# Minibinder mutants against a Rhodosorus marinus protein

The target was the polysaccharide biosynthesis domain-containing protein of Rhodosorus marinus.

Target sequence: MGSGKGGIIRGNAKKMADMENYENAEGLEMSWATEAMGFADRHWDLLTGLQDAKKMKVTSADAELYAAFRAAFPDLNVNVIDEEQMKSKEGKAKWRAFLDGFVKRYVEDDFNFGTLLRVDSSGKYEESNTTLVPRGQFYVIEIARNLEGFNVEL

Starting binder: DDDDDEEELQKAIVILIIMYRDQAEKVKNSGLSEEEKEKKIEEIKKEYAGMIVKAIREYGFWII

In silico complex, binder last:
Amino acid sequence: MGSGKGGIIRGNAKKMADMENYENAEGLEMSWATEAMGFADRHWDLLTGLQDAKKMKVTSADAELYAAFRAAFPDLNVNVIDEEQMKSKEGKAKWRAFLDGFVKRYVEDDFNFGTLLRVDSSGKYEESNTTLVPRGQFYVIEIARNLEGFNVEL
Amino acid sequence: DDDDDEEELQKAIVILIIMYRDQAEKVKNSGLSEEEKEKKIEEIKKEYAGMIVKAIREYGFWII
């Protein structure tokens, strides 16, 4: 991402001059793609098979992540995502600071994966209702959706 | 600019994953044996993962 670490960044000449890193970067790209594809299926299966979304655990630290999220974003609408707010320079900067400062320590291994997020929590994973976000951002939004009762009508 | 390229790449990745899910669903609903379904879904997954990697490289992006 153009927002720095924790996602996709544009390649540069210094990194391309390190031939050993090309092979490692290629392996990471394939792992990243494979995980992104598999994760969406697993999440949808959980949502459609779950009878009580409020009891769904997303991480081992859902309560702590939720409290931190709502402290940082008290009024953010998690039912229907405002993509302009999240994708603007200002929005990206605020999210990056929050993710790096609070979320990363709880989801370190998965932090850098790209993850599909439904824009409207009442809808399906389809092109018009899906955006790509960092895994940590997915976690806090979906935790909030679960606890605030938005994932129950699927 | 770089923000437009990033948004275009993100949209392409979303489309590819949605297409993968649609094709995998067709296989799951087919009359194939469970062994053949699993093999076919894995093949489709590798195909789409390859397309995602190609898109990342074509836009000149790296994953960190």

All structures and binding outcomes here were computed by a prediction model, and none was measured experimentally.

## Pro13, Phe21 and Thr57

This mutant had proline in place of the binder's Ile13, phenylalanine in place of Arg21 and threonine in place of Arg57. On the target, Ile13 had packed against Trp32 and Leu132, Arg21 had formed a salt bridge with Asp41, and Arg57 had paired with Glu26 and Glu29.

It ranked far worse than the starting design and could not be placed reliably on the target. Proline probably disrupted the first helix, though the other mutations may have contributed.

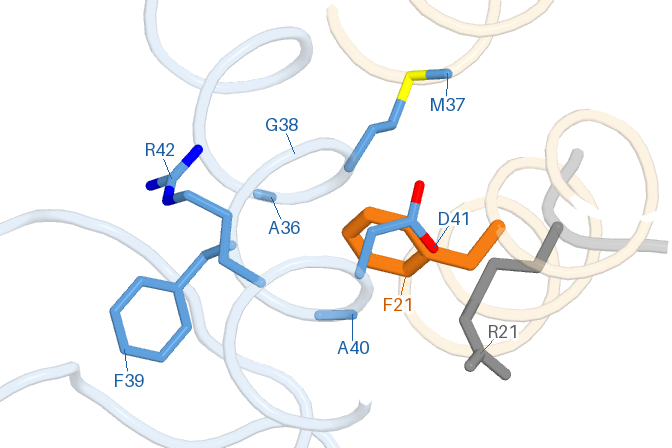
Phenylalanine in place of Arg21, overlaid on the earlier pose near target Met37, Ala40 and Asp41, with the old side chain gray, the new one orange and target residues blue. These views use one predicted model apiece and draw its polar contacts as dashes; the text goes by what most predictions agree on, which may be fewer bonds.

## Lys20, Leu48 and Tyr62

The binder received lysine in place of Tyr20, leucine in place of Tyr48 and tyrosine in place of Trp62. Both original tyrosines had rested on target Met37, and Tyr20 had also hydrogen-bonded to Asp41. Trp62 had paired its backbone with target Ile9.

Computed binding dropped sharply. Leu48 still covered Met37, but Lys20 only grazed it, and Tyr62 lost the backbone pairing. Either loss could have mattered.

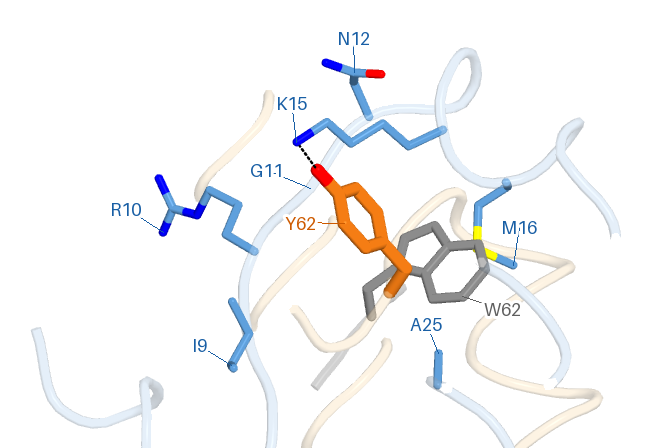
Tyrosine in place of Trp62, with target Ile9, Gly11, Lys15 and Met16.

## Tyr9

Tyrosine went in place of Leu9, a first-helix residue without a consistent target contact.

The mutation was predicted to be harmless but no help. The ring only brushed target Trp32 and Leu132, apparently adding little packing, and the binder shifted.

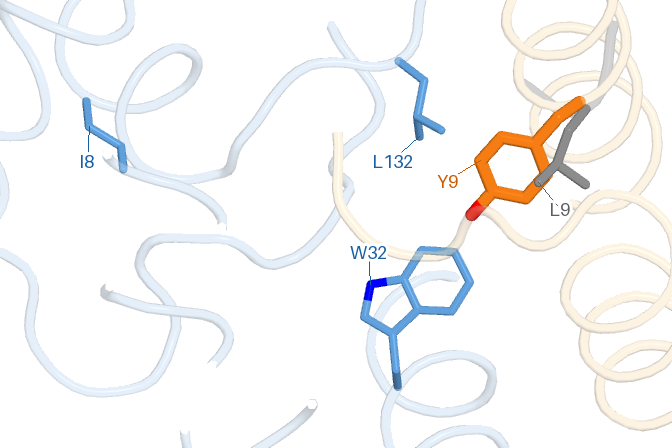
Tyrosine in place of Leu9, with target Ile8, Trp32 and Leu132.

## Gln57

This mutant carried glutamine in place of Arg57, the second-helix partner of target Glu26 and Glu29.

Its rank was essentially unchanged. Gln57 exchanged the salt bridges for a hydrogen bond to target Tyr22, suggesting that positive charge was dispensable here.

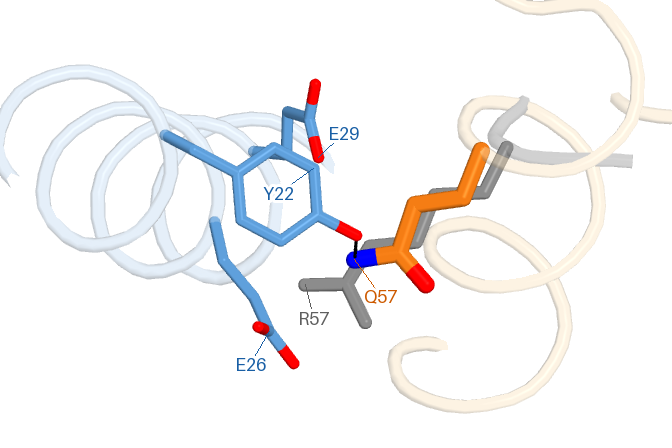
Glutamine in place of Arg57, with target Tyr22, Glu26 and Glu29.

## Asp6, Ile46 and Glu56

The mutations were aspartate in place of Glu6, isoleucine in place of Lys46 and glutamate in place of Ile56. Glu6 had paired with target Lys92, Lys46 had lacked a regular partner, and Ile56 had leaned on target Trp32.

Predicted affinity stayed about level. In a shifted pose, Asp6 hydrogen-bonded to the backbone of target Lys5, Ile46 skimmed Met30, and Glu56 sat near the like-charged Glu29. Gains and losses may have cancelled.

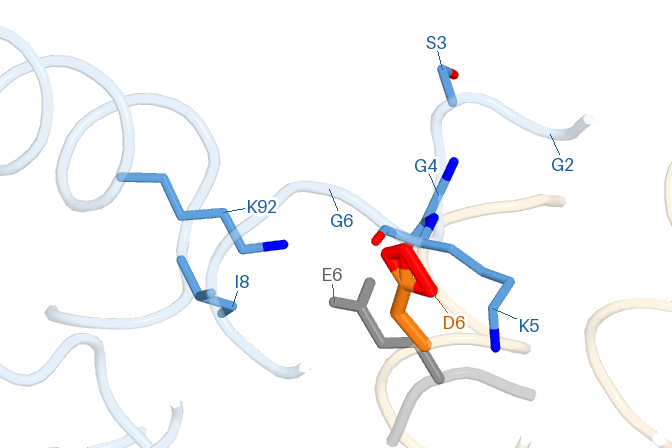
Aspartate in place of Glu6, with target Lys5, Ile8 and Lys92.

## His10

The starting binder next took histidine in place of Gln10, which had hydrogen-bonded to target Lys87 and touched Leu132.

The modelled interface improved, making this the best design so far. His10 packed against both Ile8 and Leu132 of the target. Its flat ring plausibly covered these nonpolar side chains well enough to outweigh the lost hydrogen bond.

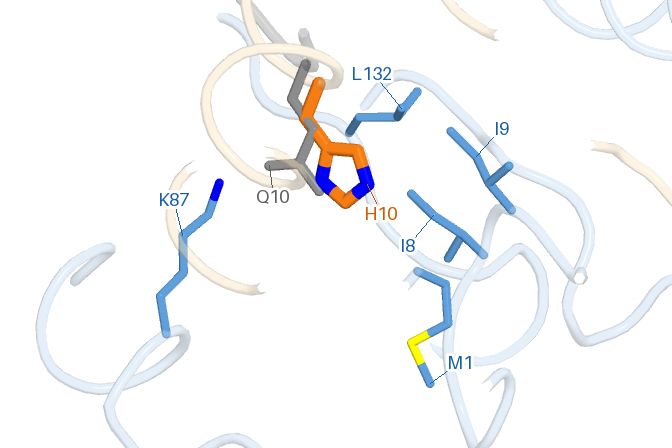
Histidine in place of Gln10, with target Ile8, Lys87 and Leu132.

## Leu52, Lys57 and His61

The His10 design was given leucine in place of Ile52, lysine in place of Arg57 and histidine in place of Phe61. These residues had contacted target Ala33 and Met37, Glu29, and Ile9, respectively.

The combination ranked far worse. The binder moved, Leu52 traded Met37 for Trp32, Lys57 scarcely reached Glu29, and His61 had no lasting contact. Poorer nonpolar packing was a likely cause, though no single mutation could be blamed.

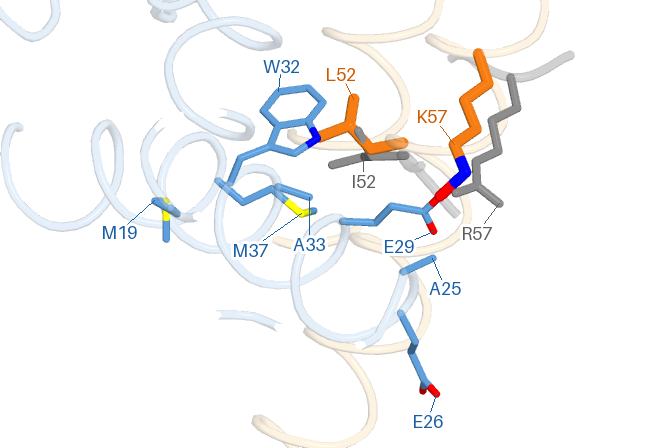
Leucine in place of Ile52 and lysine in place of Arg57, with target Glu29, Trp32, Ala33 and Met37.

## Asp7, Asn57 and Val61

This mutant had aspartate in place of Glu7, asparagine in place of Arg57 and valine in place of Phe61. Glu7 and Arg57 had formed salt bridges with target Lys87 and Glu29, while Phe61 had covered Ile9.

Computed binding went down. The pose changed, both bridges disappeared, and Val61 only grazed target Arg10. The shorter side chains probably lacked the necessary reach.

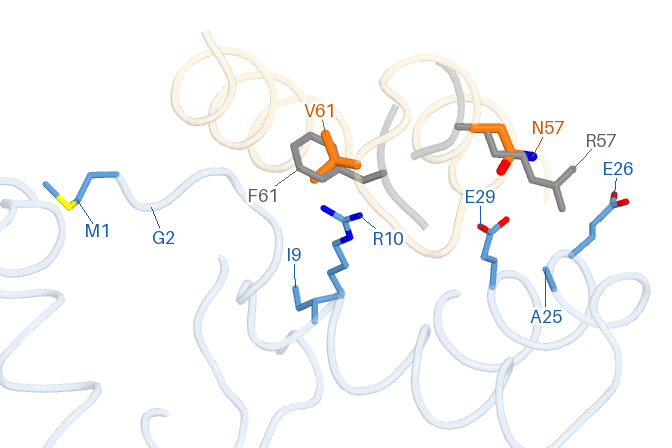
Valine in place of Phe61 and asparagine in place of Arg57, with target Ile9, Arg10 and Glu29.

## Leu17

The sole mutation was leucine in place of Ile17, which had nestled against target Ala36, Met37 and Leu116 from the first helix.

It was predicted to be very harmful. Leu17 lost Ala36, and binder Arg21 lost its salt bridge to target Asp41. Since leucine and isoleucine are the same size, this site appeared sensitive to where the side chain branches.

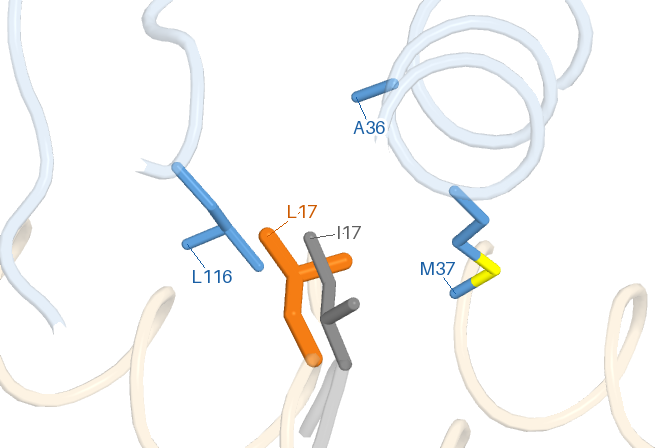
Leucine in place of Ile17, with target Ala36, Met37 and Leu116.

## Asp6, Leu14 and Met17

The binder took aspartate in place of Glu6, leucine in place of Val14 and methionine in place of Ile17. Glu6 had no firm contact in the best design so far, Val14 lay on target Thr130 and Thr131, and Ile17 sat against Ala36, Met37 and Leu116.

The modelled interface deteriorated badly. Asp6 brushed target Lys5, while Leu14 and Met17 kept the old partners and Met17 added Trp32. These contacts did not explain the result, although the longer side chains may have caused the accompanying shift in pose.

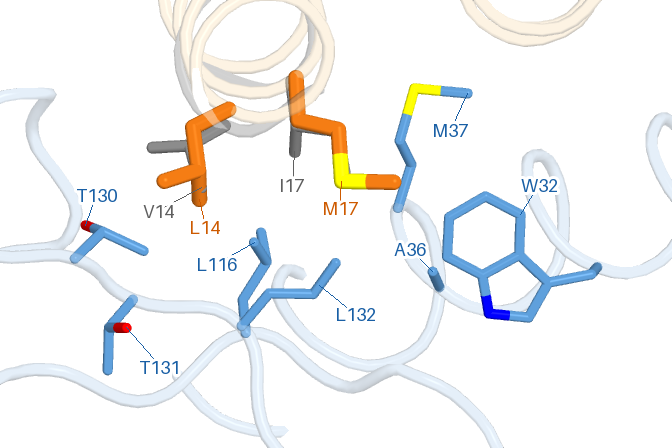
Methionine in place of Ile17 and leucine in place of Val14, with target Trp32, Ala36, Met37, Leu116 and Thr130.

## Asp6, Leu15 and Arg45

Aspartate in place of the loosely engaged Glu6 came with leucine in place of Ile15 and arginine in place of Lys45. Ile15 had touched target Glu127, and Lys45 had touched Met37.

This mutant ranked worse. Both contacts survived and Asp6 gained a salt bridge with target Arg10, so the new side chains offered no clear explanation. The binder shifted, however, and its terminal strand lost packing against target Met16 and Trp32.

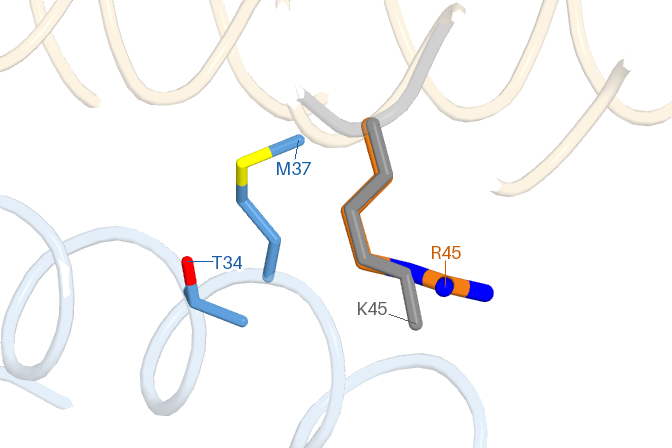
Arginine in place of Lys45, with target Thr34 and Met37.

## Glu10, Met21 and Phe45

This mutant combined glutamate in place of His10, methionine in place of Arg21 and phenylalanine in place of Lys45. On the target, His10 had covered Ile8 and Leu132, Arg21 had paired with Asp41 and touched Tyr125, and Lys45 had lain against Met37.

Predicted affinity was higher, and the mutant became the best design so far. Glu10 kept Leu132 and formed a salt bridge with target Lys87. Met21 settled against Ala40, Trp44 and Tyr125, while Phe45 covered Thr34 and Met37. Broader nonpolar packing and the new charge pair may both have helped.

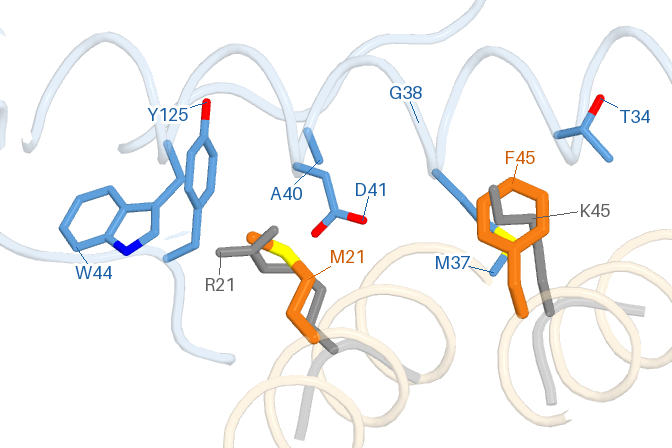
Methionine in place of Arg21 and phenylalanine in place of Lys45, with target Thr34, Met37, Ala40, Trp44 and Tyr125.

## Lys50

The new design received lysine in place of Gly50, a second-helix residue in marginal contact with target Met30.

Computed binding hardly moved. Lysine made equally little contact, so it probably pointed mostly into solvent.

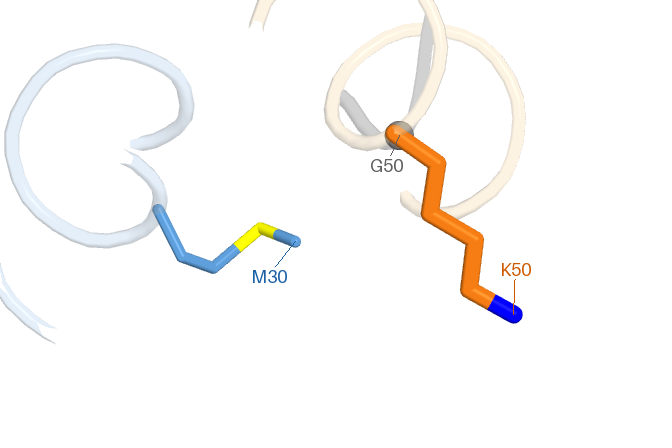
Lysine in place of Gly50, with target Met30.

## Arg20

Arginine went in place of Tyr20, which had packed against target Met37 and hydrogen-bonded to Asp41.

The mutant ranked about level with the best design so far. Despite a shifted pose, Arg20 retained Met37 and formed a salt bridge with Asp41. It seemed to fill both of tyrosine's roles, which lysine had not done in the earlier triple mutant.

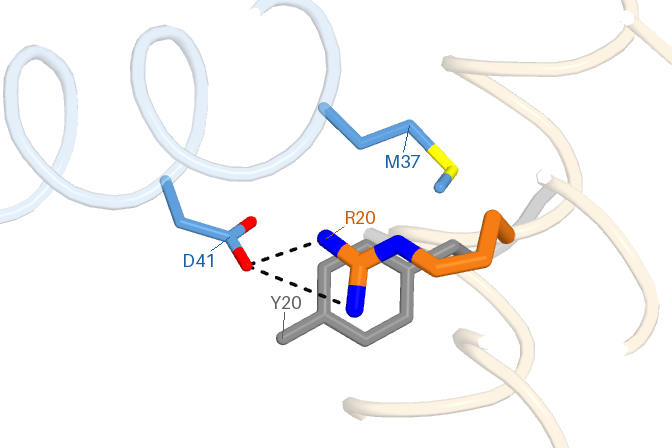
Arginine in place of Tyr20, with target Met37 and Asp41.

## Ser6, Gln17 and Leu49

The mutations were serine in place of Glu6, glutamine in place of Ile17 and leucine in place of Ala49. Ile17 had packed against target Ala36, Met37 and Leu116, whereas the other two had only skimmed the target.

Predicted affinity was much lower. The binder moved, Ser6 found no partner, and Gln17 lost Ala36. Leu49 packed against target Met30, Ala33, Thr34 and Met37, but binder Tyr48 and Ile52 lost contacts there. Crowding or the polar amide at position 17 could have been responsible.

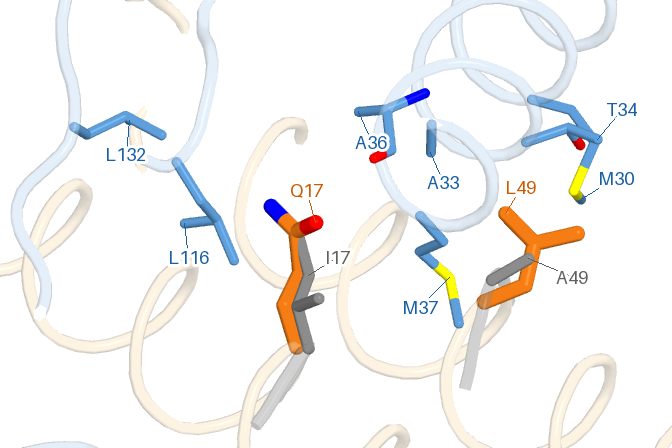
Glutamine in place of Ile17 and leucine in place of Ala49, with target Met30, Ala33, Ala36, Met37 and Leu116.

## Lys60

This mutant had lysine in place of Gly60, in the loop before the binder's terminal strand. The glycine had no persistent target contact in this design.

The modelled interface neither improved nor deteriorated appreciably. Lys60 just reached target Ala13 and presumably remained exposed.

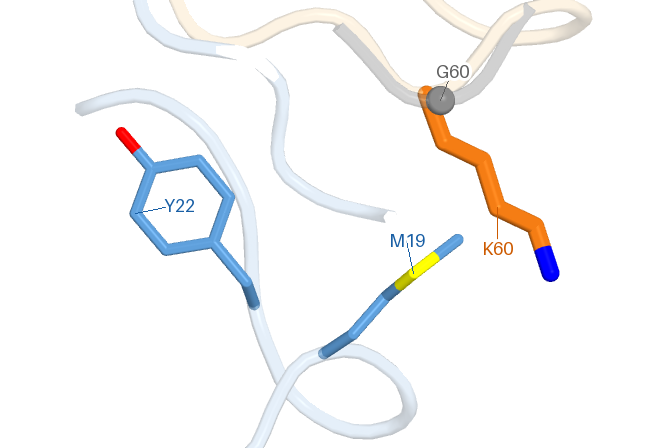
Lysine in place of Gly60, with target Met19 and Tyr22.

## Leu6, Phe57 and Arg62

The binder received leucine in place of Glu6, phenylalanine in place of Arg57 and arginine in place of Trp62. Glu6 had brushed target Ile8 and its surroundings, and Arg57 had paired with Glu29. Trp62 had hydrogen-bonded through its backbone to target Arg10 and touched Gly11, Asn12 and Met16.

Computed binding went up, and this became the best design so far. In a shifted pose, Leu6 packed against target Ile8, and Phe57 against Tyr22 and Glu29. Arg62 took over the Glu29 salt bridge, kept Met16 and paired its backbone with Ile9. Together they seemed to add packing while keeping Glu29's charge balanced.

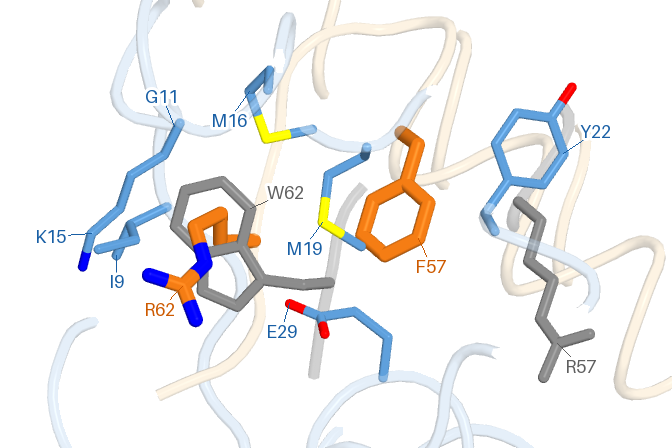
Arginine in place of Trp62 and phenylalanine in place of Arg57, with target Ile9, Met16, Tyr22 and Glu29.

## Lys5, Met52 and His57

This mutant carried lysine in place of Asp5, methionine in place of Ile52 and histidine in place of Phe57. On the target, Asp5 had paired with Arg10, Ile52 had covered Trp32, Ala33 and Met37, and Phe57 had rested on Tyr22 and Glu29.

The set was predicted to be harmful. Met52 kept its partners, but Lys5 made no stable contact and His57 left Tyr22. Binder Asp2 and Arg62 also lost their salt bridges. Charge reversal near target Arg10 and reduced ring packing were both plausible causes.

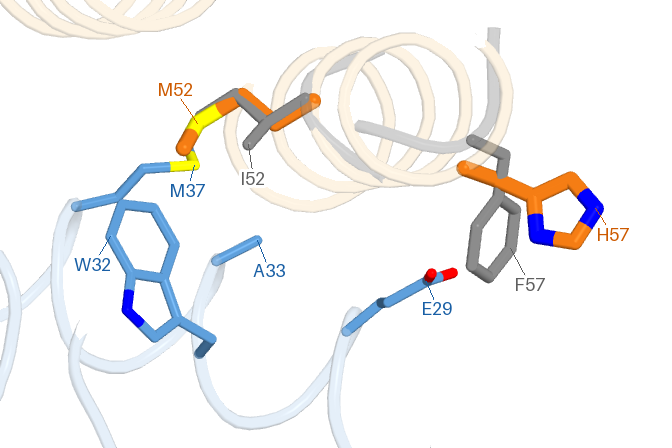
Methionine in place of Ile52 and histidine in place of Phe57, with the old binder overlaid on the new pose near target Glu29, Trp32, Ala33 and Met37.

## The resulting design

The best design overall carried Leu6, Glu10, Met21, Phe45, Phe57 and Arg62. It ranked far better than the starting binder, and its interface was predicted with confidence.

Final binder: DDDDDLEELEKAIVILIIMYMDQAEKVKNSGLSEEEKEKKIEEIFKEYAGMIVKAIFEYGFRII

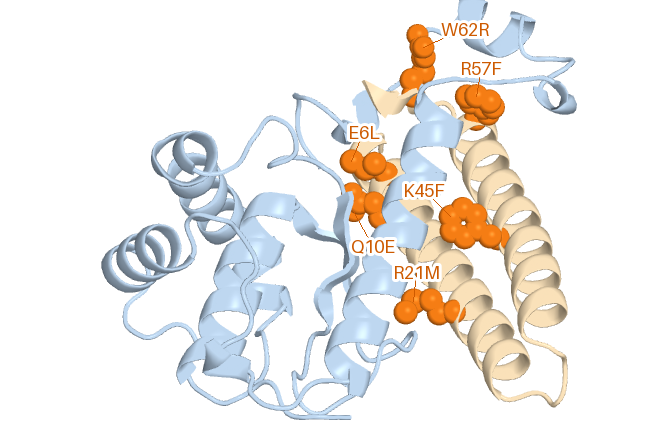
The final complex, with the target pale blue, the binder pale orange and side chains that differ from the start as orange spheres.

## What the target wants from a binder

The predictions favored nonpolar coverage of the target helix bearing Trp32, Ala33, Ala36 and Met37, supplied by binder Ile13, Ile17, Phe45, Tyr48 and Ile52. Isoleucine at 17 had the clearest support, as even leucine alone ranked far worse. Met21 extended this surface to target Trp44 and Tyr125, while Leu6 and Phe57 covered Ile8 and Tyr22, although each arrived with other mutations.

The binder's terminal strand paired its backbone with target Gly6, Gly7 and Ile9, with Phe61 packed alongside. Around these contacts, the favored design matched charges, setting Asp2 and Asp5 against target Arg10 and Arg62 against Glu29. Position 20 accepted tyrosine or arginine, each able to cover Met37 and bond to Asp41, and positions 50 and 60 tolerated lysine without gain.

Above all, the predictions argued against replacing Ile17. Proline in the first helix, a smaller side chain at 61 and positive charge at 5 also looked best avoided, though each was tried only in combination.